Nanobody edits against Pyrobaculum aerophilum acylphosphatase

The target is acylphosphatase from Pyrobaculum aerophilum: MEMARAHVFIRGKVQGVFFRQSMKEVAMRNGVKGWVRNRSDGKTVEAVLEGPRDAVMKVLEWARIGPPGARVEDIEVQWEEYKGEFKDFKILPTV

The starting nanobody, numbered sequentially along its chain: QVQLVESGGGLVQAGGSLRLSCAASGFTSDRYFNRWYRQAPGKEREWVAAIYIPDGFIYYADSVKGRFTISRDNAKNTVYLQMNSLKPEDTAVYYCNVRYLIDFFGVEDYWGQGTQVTVSA

Computed backbone of the complex, before any changes:
Amino acid sequence: MEMARAHVFIRGKVQGVFFRQSMKEVAMRNGVKGWVRNRSDGKTVEAVLEGPRDAVMKVLEWARIGPPGARVEDIEVQWEEYKGEFKDFKILPTV
Amino acid sequence: QVQLVESGGGLVQAGGSLRLSCAASGFTSDRYFNRWYRQAPGKEREWVAAIYIPDGFIYYADSVKGRFTISRDNAKNTVYLQMNSLKPEDTAVYYCNVRYLIDFFGVEDYWGQGTQVTVSA
Repeated sequence: MEMARAHVFIRGKVQGVFFRQSMKEVAMRNGVKGWVRNRSDGKTVEAVLEGPRDAVMKVLEWARIGPPGARVEDIEVQWEEYKGEFKDFKILPTV
Repeated sequence: QVQLVESGGGLVQAGGSLRLSCAASGFTSDRYFNRWYRQAPGKEREWVAAIYIPDGFIYYADSVKGRFTISRDNAKNTVYLQMNSLKPEDTAVYYCNVRYLIDFFGVEDYWGQGTQVTVSA
């Protein structure tokens, strides 16, 4: 089982559309840990996803479209070395 | 070759129920959103409910929560919208939509022709 870590920036009409709450549900269903937060620019959702590579990919595929109210215009994925540092998936404060 | 066929619209009194169906075929993705939208005269099209297939994540607009239920018949590739406790403000053309990735960078959107729902006072 290959483990992966992705640092993700999702841009578009992605705030105020339940993106963070929906991503938490999708991540938890797939056994993916990490966090998600809004950025203060009004247009970016940022996340770190850790878990089995296939599971992280499923979360990313969902996130490319987003929940029904969202319009994702761009998604940037930065693959990083797996650290195993998370025990759950959290919504963090806006930064 | 993507085909979306809606059915089940009609005229109903306030407080009544209708069940809409959307049969979808002809697209190649095995992971997709199947969504219901509606458009009332003079208003913008708005999303109502969605299901993410095959995972089964379900979404409702606040205006319909507790009254509408989206479900899927896997054997028929058909998604349903059960609409209960209908109100005159639910009057609209209801559209079925399928949205999926062609690849990580490309997204496809397909729309049915719509089915009219009219809720009389």

All structures here are predicted, and every outcome is computed from them rather than measured.

The first round changes phenylalanine 104 to glutamate and glycine 106 to asparagine, both in the binder's CDR3. The calculation strongly disfavors the pair relative to the starting design, which remains the parent. Phe104 lies against the target's Leu60, Ile75 and Val77 and hydrogen bonds through its backbone to Arg64, while Gly106 has no consistent contact. The variant cannot be placed reliably. A charge on that hydrophobic patch is a plausible cause, though the edits are not separated.

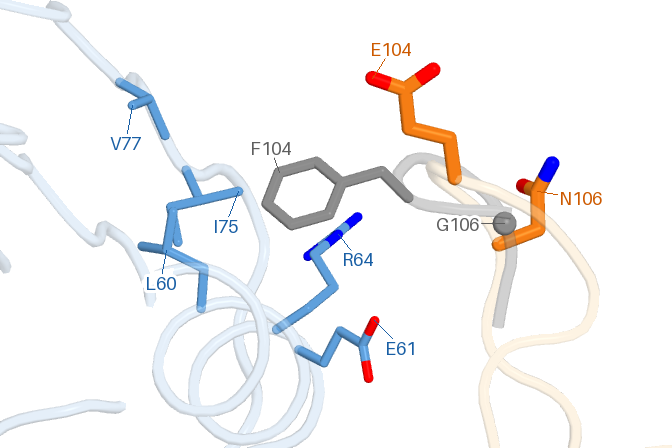
Phenylalanine 104 to glutamate and glycine 106 to asparagine near target Leu60, Arg64, Ile75 and Val77, with old side chains gray, new ones orange and target residues blue. Throughout, dashed lines are the polar contacts of just the one model drawn; some don't hold up in repeat predictions, and the text doesn't count them.

Next, phenylalanine 57 goes to isoleucine in CDR2 and phenylalanine 104 to leucine. This design ranks better and becomes the parent. Ile57 keeps the ring's contacts with target Glu25, Val26 and Arg29. Leu104 retains Leu60 and the Arg64 backbone bond, exchanging Ile75 and Val77 for Glu61. Elsewhere, binder Tyr52 gains a hydrogen bond to the Trp62 backbone, Tyr59 reaches Ser22 and Val107 meets Arg64, while Leu101 leaves Ile65 and Phe105 loses its bond to Arg64. Smaller hydrophobic side chains may let the loops settle differently, but neither edit can be credited alone.

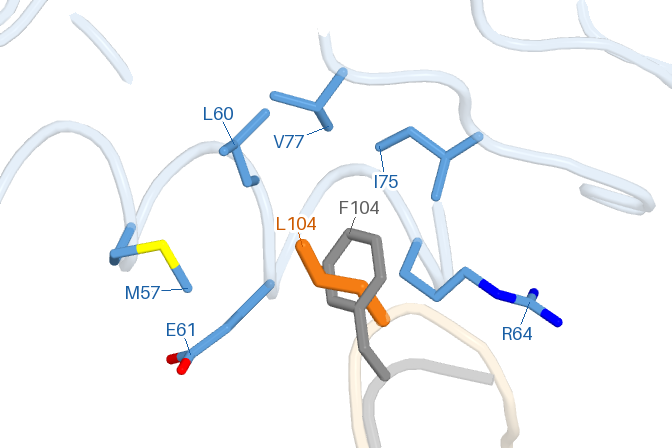
Phenylalanine 104 to leucine beside target Leu60, Glu61, Arg64, Ile75 and Val77.

With leucine 101 to arginine in CDR3, the design is expected to be a much weaker binder. Leu101 rests against target Glu61 and Arg64, and the variant has no dependable binding geometry. Arginine could pair with the glutamate, but it probably suffers more from crowding and from repulsion by Arg64.

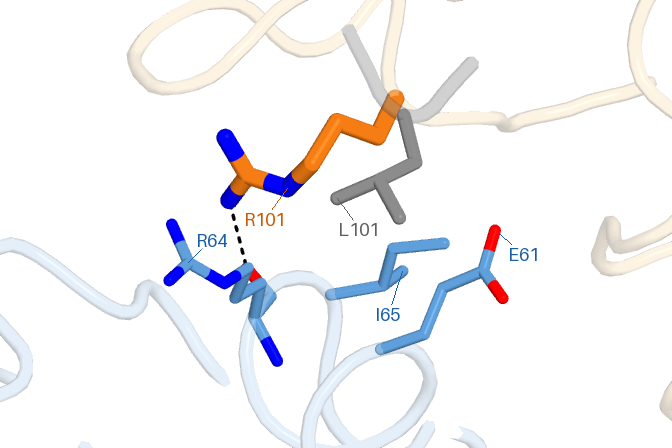
Leucine 101 to arginine near target Glu61, Arg64 and Ile65.

Aspartate 55 to serine and tyrosine 59 to phenylalanine, both in CDR2, together rank far worse. In the parent, Asp55 makes a backbone hydrogen bond to target Arg29, and Tyr59 bonds to Trp62 while touching Ser22, Pro67 and Pro68. The variant's placement is uncertain. Removing the tyrosine hydroxyl may be the cost, although the serine could contribute.

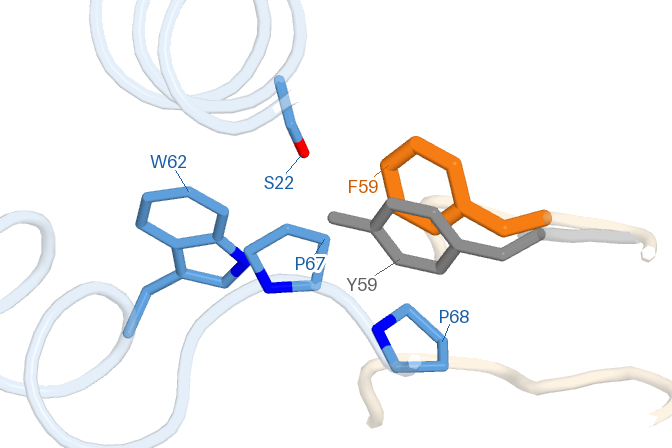
Tyrosine 59 to phenylalanine, laid onto the parent's pose, with target Ser22, Trp62, Pro67 and Pro68.

The following round edits tyrosine 52 to phenylalanine in CDR2, and the calculation heavily disfavors it. The ring still lies against target Trp62, but the hydrogen bond to that residue's backbone is gone. New contacts between binder Arg31 and target Lys58 do not compensate. Since only a hydroxyl is removed, that bond appears to be an important anchor.

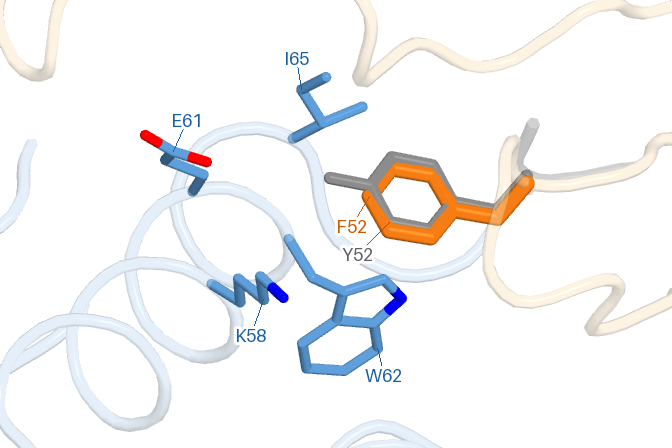
Tyrosine 52 to phenylalanine among target Lys58, Glu61, Trp62 and Ile65.

Changing valine 107 to tryptophan in CDR3 gives a design that ranks far below the parent. Val107 touches target Arg64, whereas the variant yields no trustworthy complex. Tryptophan often stacks well on arginine, but here its bulk may not fit.

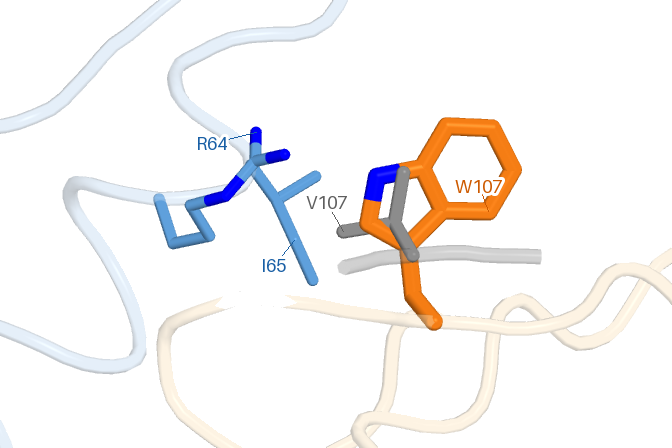
Valine 107 to tryptophan near target Arg64 and Ile65.

Tyrosine 32 to phenylalanine in CDR1, combined with leucine 104 to isoleucine, is expected to bind much more weakly. Position 32 loses a faint contact with target Ile65, and Ile104 no longer holds Leu60, Glu61 or Arg64. Binder Leu101 regains Ile65, but Tyr52 loses its hydrogen bond. Isoleucine branches closer to the backbone and may disturb the loop, though either edit could be responsible.

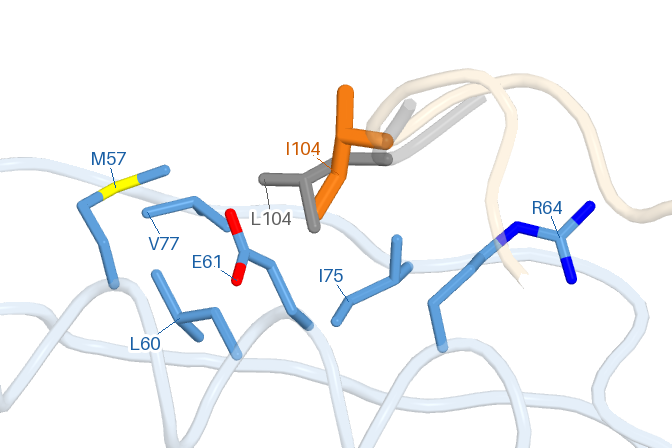
Leucine 104 to isoleucine, with target Leu60, Glu61 and Arg64.

Arginine 31 to lysine, in CDR1, is favored by the calculation and carried forward. Arg31 already forms a salt bridge with target Glu61. Lys31 preserves it and also lies against the glutamate, suggesting that the slimmer side chain brings the same charge with a closer fit.

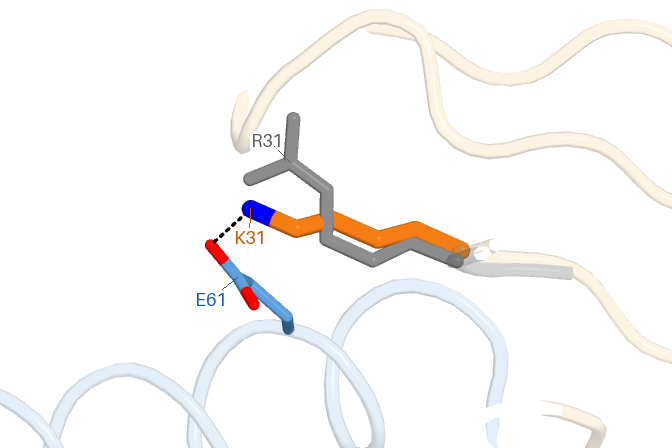
Arginine 31 to lysine beside target Glu61.

A round pairing arginine 35 to lysine, at the end of CDR1, with leucine 104 to isoleucine ranks worse. Position 35 only grazes target Pro68 either way, and this time Ile104 keeps all the leucine's contacts. The visible loss is at binder Tyr59, which leaves Ser22 and Pro67. Contacts at the edited positions do not explain the decline.

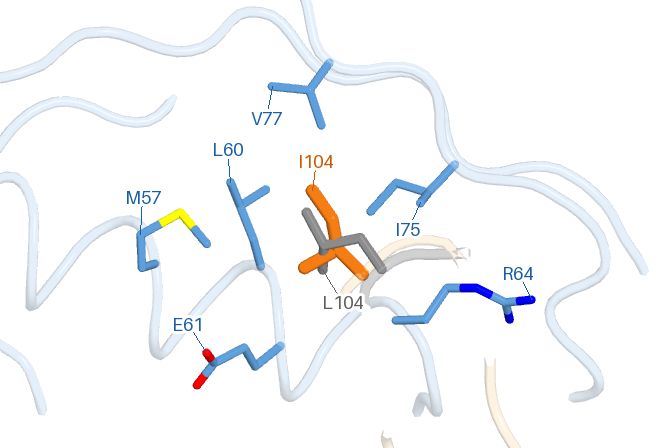
Leucine 104 to isoleucine near target Leu60, Glu61, Arg64 and Ile75.

Glycine 56 to glutamine in CDR2 and leucine 104 to glutamate yield what is expected to be a far weaker binder. Gln56, like the glycine, just brushes target Arg29. Glu104 gives up Leu60, Glu61 and Arg64, and binder Lys31 loses its salt bridge, although Phe105 recovers a backbone bond to Arg64. A carboxylate probably suits neither the hydrophobic Leu60 nor the acidic Glu61, but again it arrives with another edit.

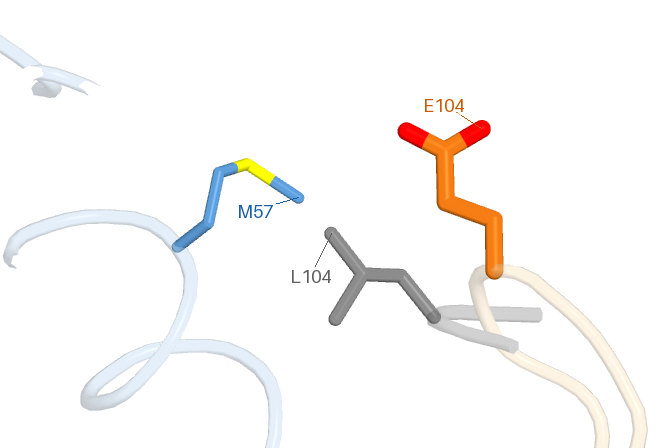
Leucine 104 to glutamate, with the old binder laid onto the new pose and target Met57 drawn.

After glycine 106 to lysine in CDR3, the ranking is essentially unchanged and the parent stays. Both residues make only glancing contact with target Arg64, and binder Tyr59 leaves Ser22. This peripheral position seems to leave room for a long, charged side chain to point into solvent.

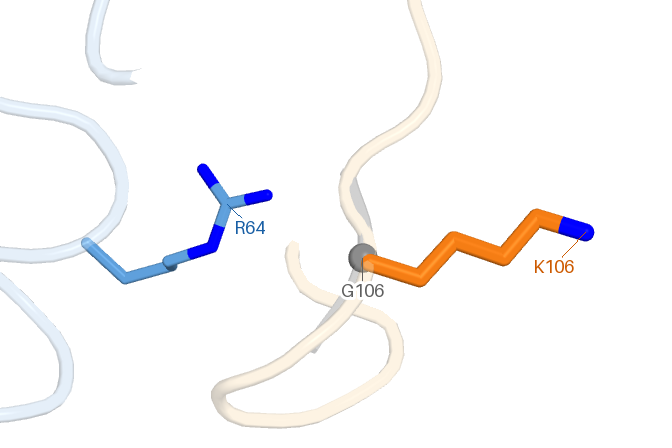
Glycine 106 to lysine near target Arg64.

Aspartate 55 to methionine in CDR2 is expected to make a stronger binder, and the variant becomes the parent. The aspartate's hydrogen bond to target Asn30 disappears, as does binder Tyr59's contact with Ser22, but the backbone bond to Arg29 survives. Met55 now reaches Val26 and Lys58. Covering the valine and the lysine's hydrocarbon stem with a flexible nonpolar chain apparently outweighs the lost polar contact.

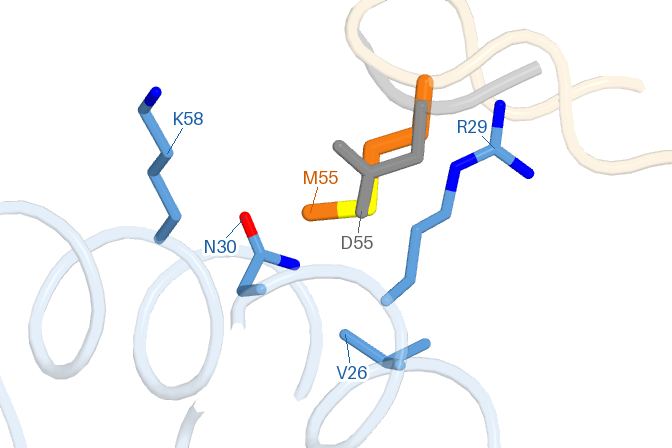
Aspartate 55 to methionine among target Val26, Arg29, Asn30 and Lys58.

The calculation strongly disfavors tyrosine 59 to isoleucine together with leucine 104 to isoleucine. Ile59 still touches target Pro68 but cannot hydrogen bond to Trp62. Ile104 keeps Leu60 and Arg64 and loses Glu61. Binder Phe33 shifts from Gly66 to Pro67, Arg35 engages Pro68, and Tyr52 loses its bond to the Trp62 backbone. Losing the polar anchors at Trp62 is a likely explanation, with the share of each edit unknown.

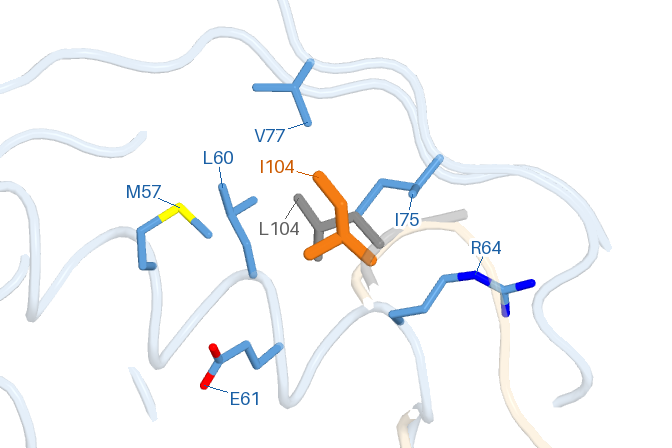
Leucine 104 to isoleucine beside target Met57, Leu60, Glu61 and Arg64.

Alanine 50 to proline and tyrosine 59 to phenylalanine, both in CDR2, rank much worse. Both original residues touch target Pro68, with Tyr59 also bonding to Trp62, and the variant has no well-defined position on the target. Proline may distort the binder's strand, and the hydroxyl at 59 is again missing, so either could account for the result.

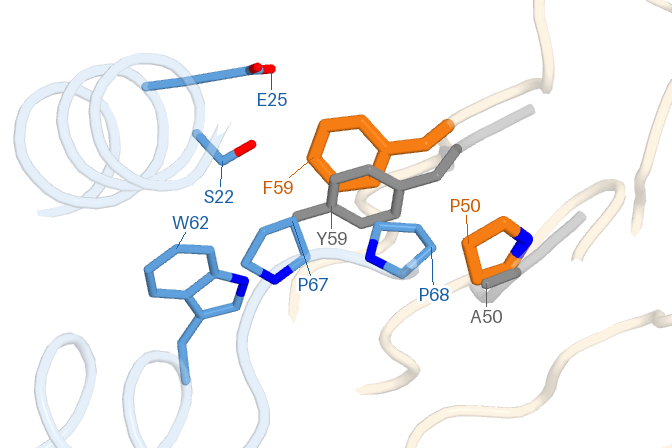
Alanine 50 to proline and tyrosine 59 to phenylalanine near target Trp62, Pro67 and Pro68.

Phenylalanine 33 to leucine in CDR1, with leucine 104 to phenylalanine, ranks about level with the parent, which is retained. Leu33 keeps target Ile65 and Pro68 but loses Trp62 and Gly66. Phe104 trades Glu61 for Ile75 and Val77 while holding Leu60 and Arg64. Binder Arg35 and Arg99 gain hydrogen bonds to the backbone at Pro68 and Ala70, respectively. Gains and losses may simply offset each other.

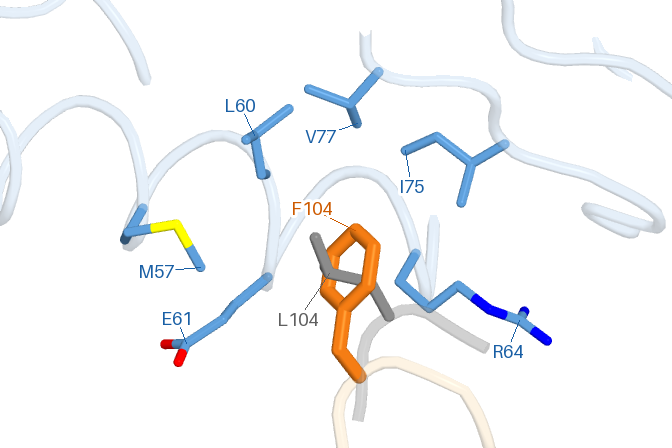
Leucine 104 to phenylalanine among target Leu60, Glu61, Ile75 and Val77.

The calculation is roughly indifferent to isoleucine 58 to leucine in CDR2, so the edit is not kept. Neither side chain consistently meets the target, which fits a conservative swap having little effect.

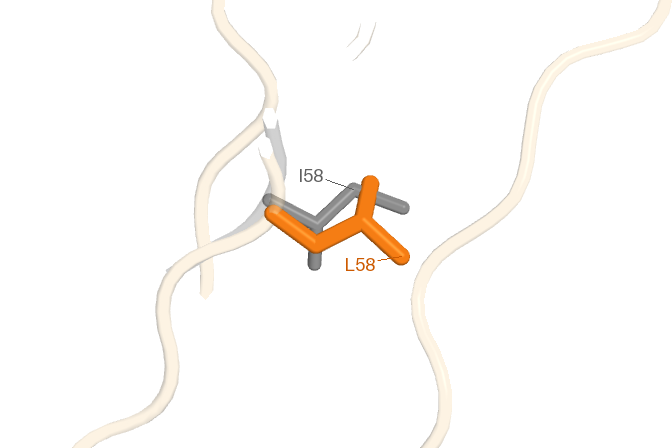
Isoleucine 58 to leucine, with no target residue close enough to draw.

Leucine 104 to alanine, made alone, is expected to give a weaker binder. Ala104 loses the contacts with target Leu60 and Glu61 and the backbone bond to Arg64, and binder Val107's new contact with Ile65 does not make up for them. A methyl group seems too short to hold this part of CDR3 against the helix.

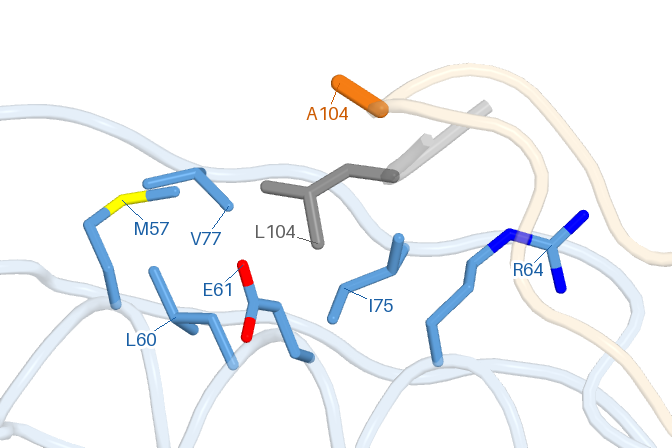
Leucine 104 to alanine near target Leu60, Glu61 and Arg64.

The best design carries Lys31, Met55, Ile57 and Leu104, ranks far better than the start and has a confidently predicted interface: QVQLVESGGGLVQAGGSLRLSCAASGFTSDKYFNRWYRQAPGKEREWVAAIYIPMGIIYYADSVKGRFTISRDNAKNTVYLQMNSLKPEDTAVYYCNVRYLIDLFGVEDYWGQGTQVTVSA

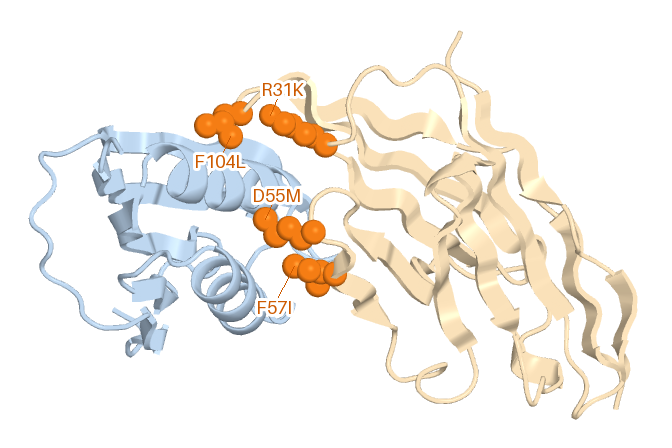
The final complex, with the target pale blue, the binder pale orange and side chains that differ from the start as orange spheres.

The predictions favor a binder that covers the target's helix around Trp62 and the following loop through Pro68. Keep tyrosines at binder positions 52 and 59 to hydrogen bond with Trp62. The evidence is direct for 52, while 59 is only changed alongside other edits. Phe33, Trp47 and Ala50 supply nonpolar contact around Pro68, and Arg99 lies against Ile65. Lysine is preferred to arginine at 31, opposite Glu61, and methionine to aspartate at 55, where it covers Val26 and Lys58, with Ile57 nearby against Arg29.

In CDR3, the calculations favor a sizable hydrophobic residue at 104, leucine or possibly phenylalanine, against target Leu60, with Leu101 and Val107 beside Arg64. Avoid arginine at 101, tryptophan at 107 and alanine at 104. Glutamate and isoleucine at 104 rank worse in every combination tried, though neither is tested alone. Positions 58 and 106 tolerate leucine and lysine, respectively, with no predicted gain.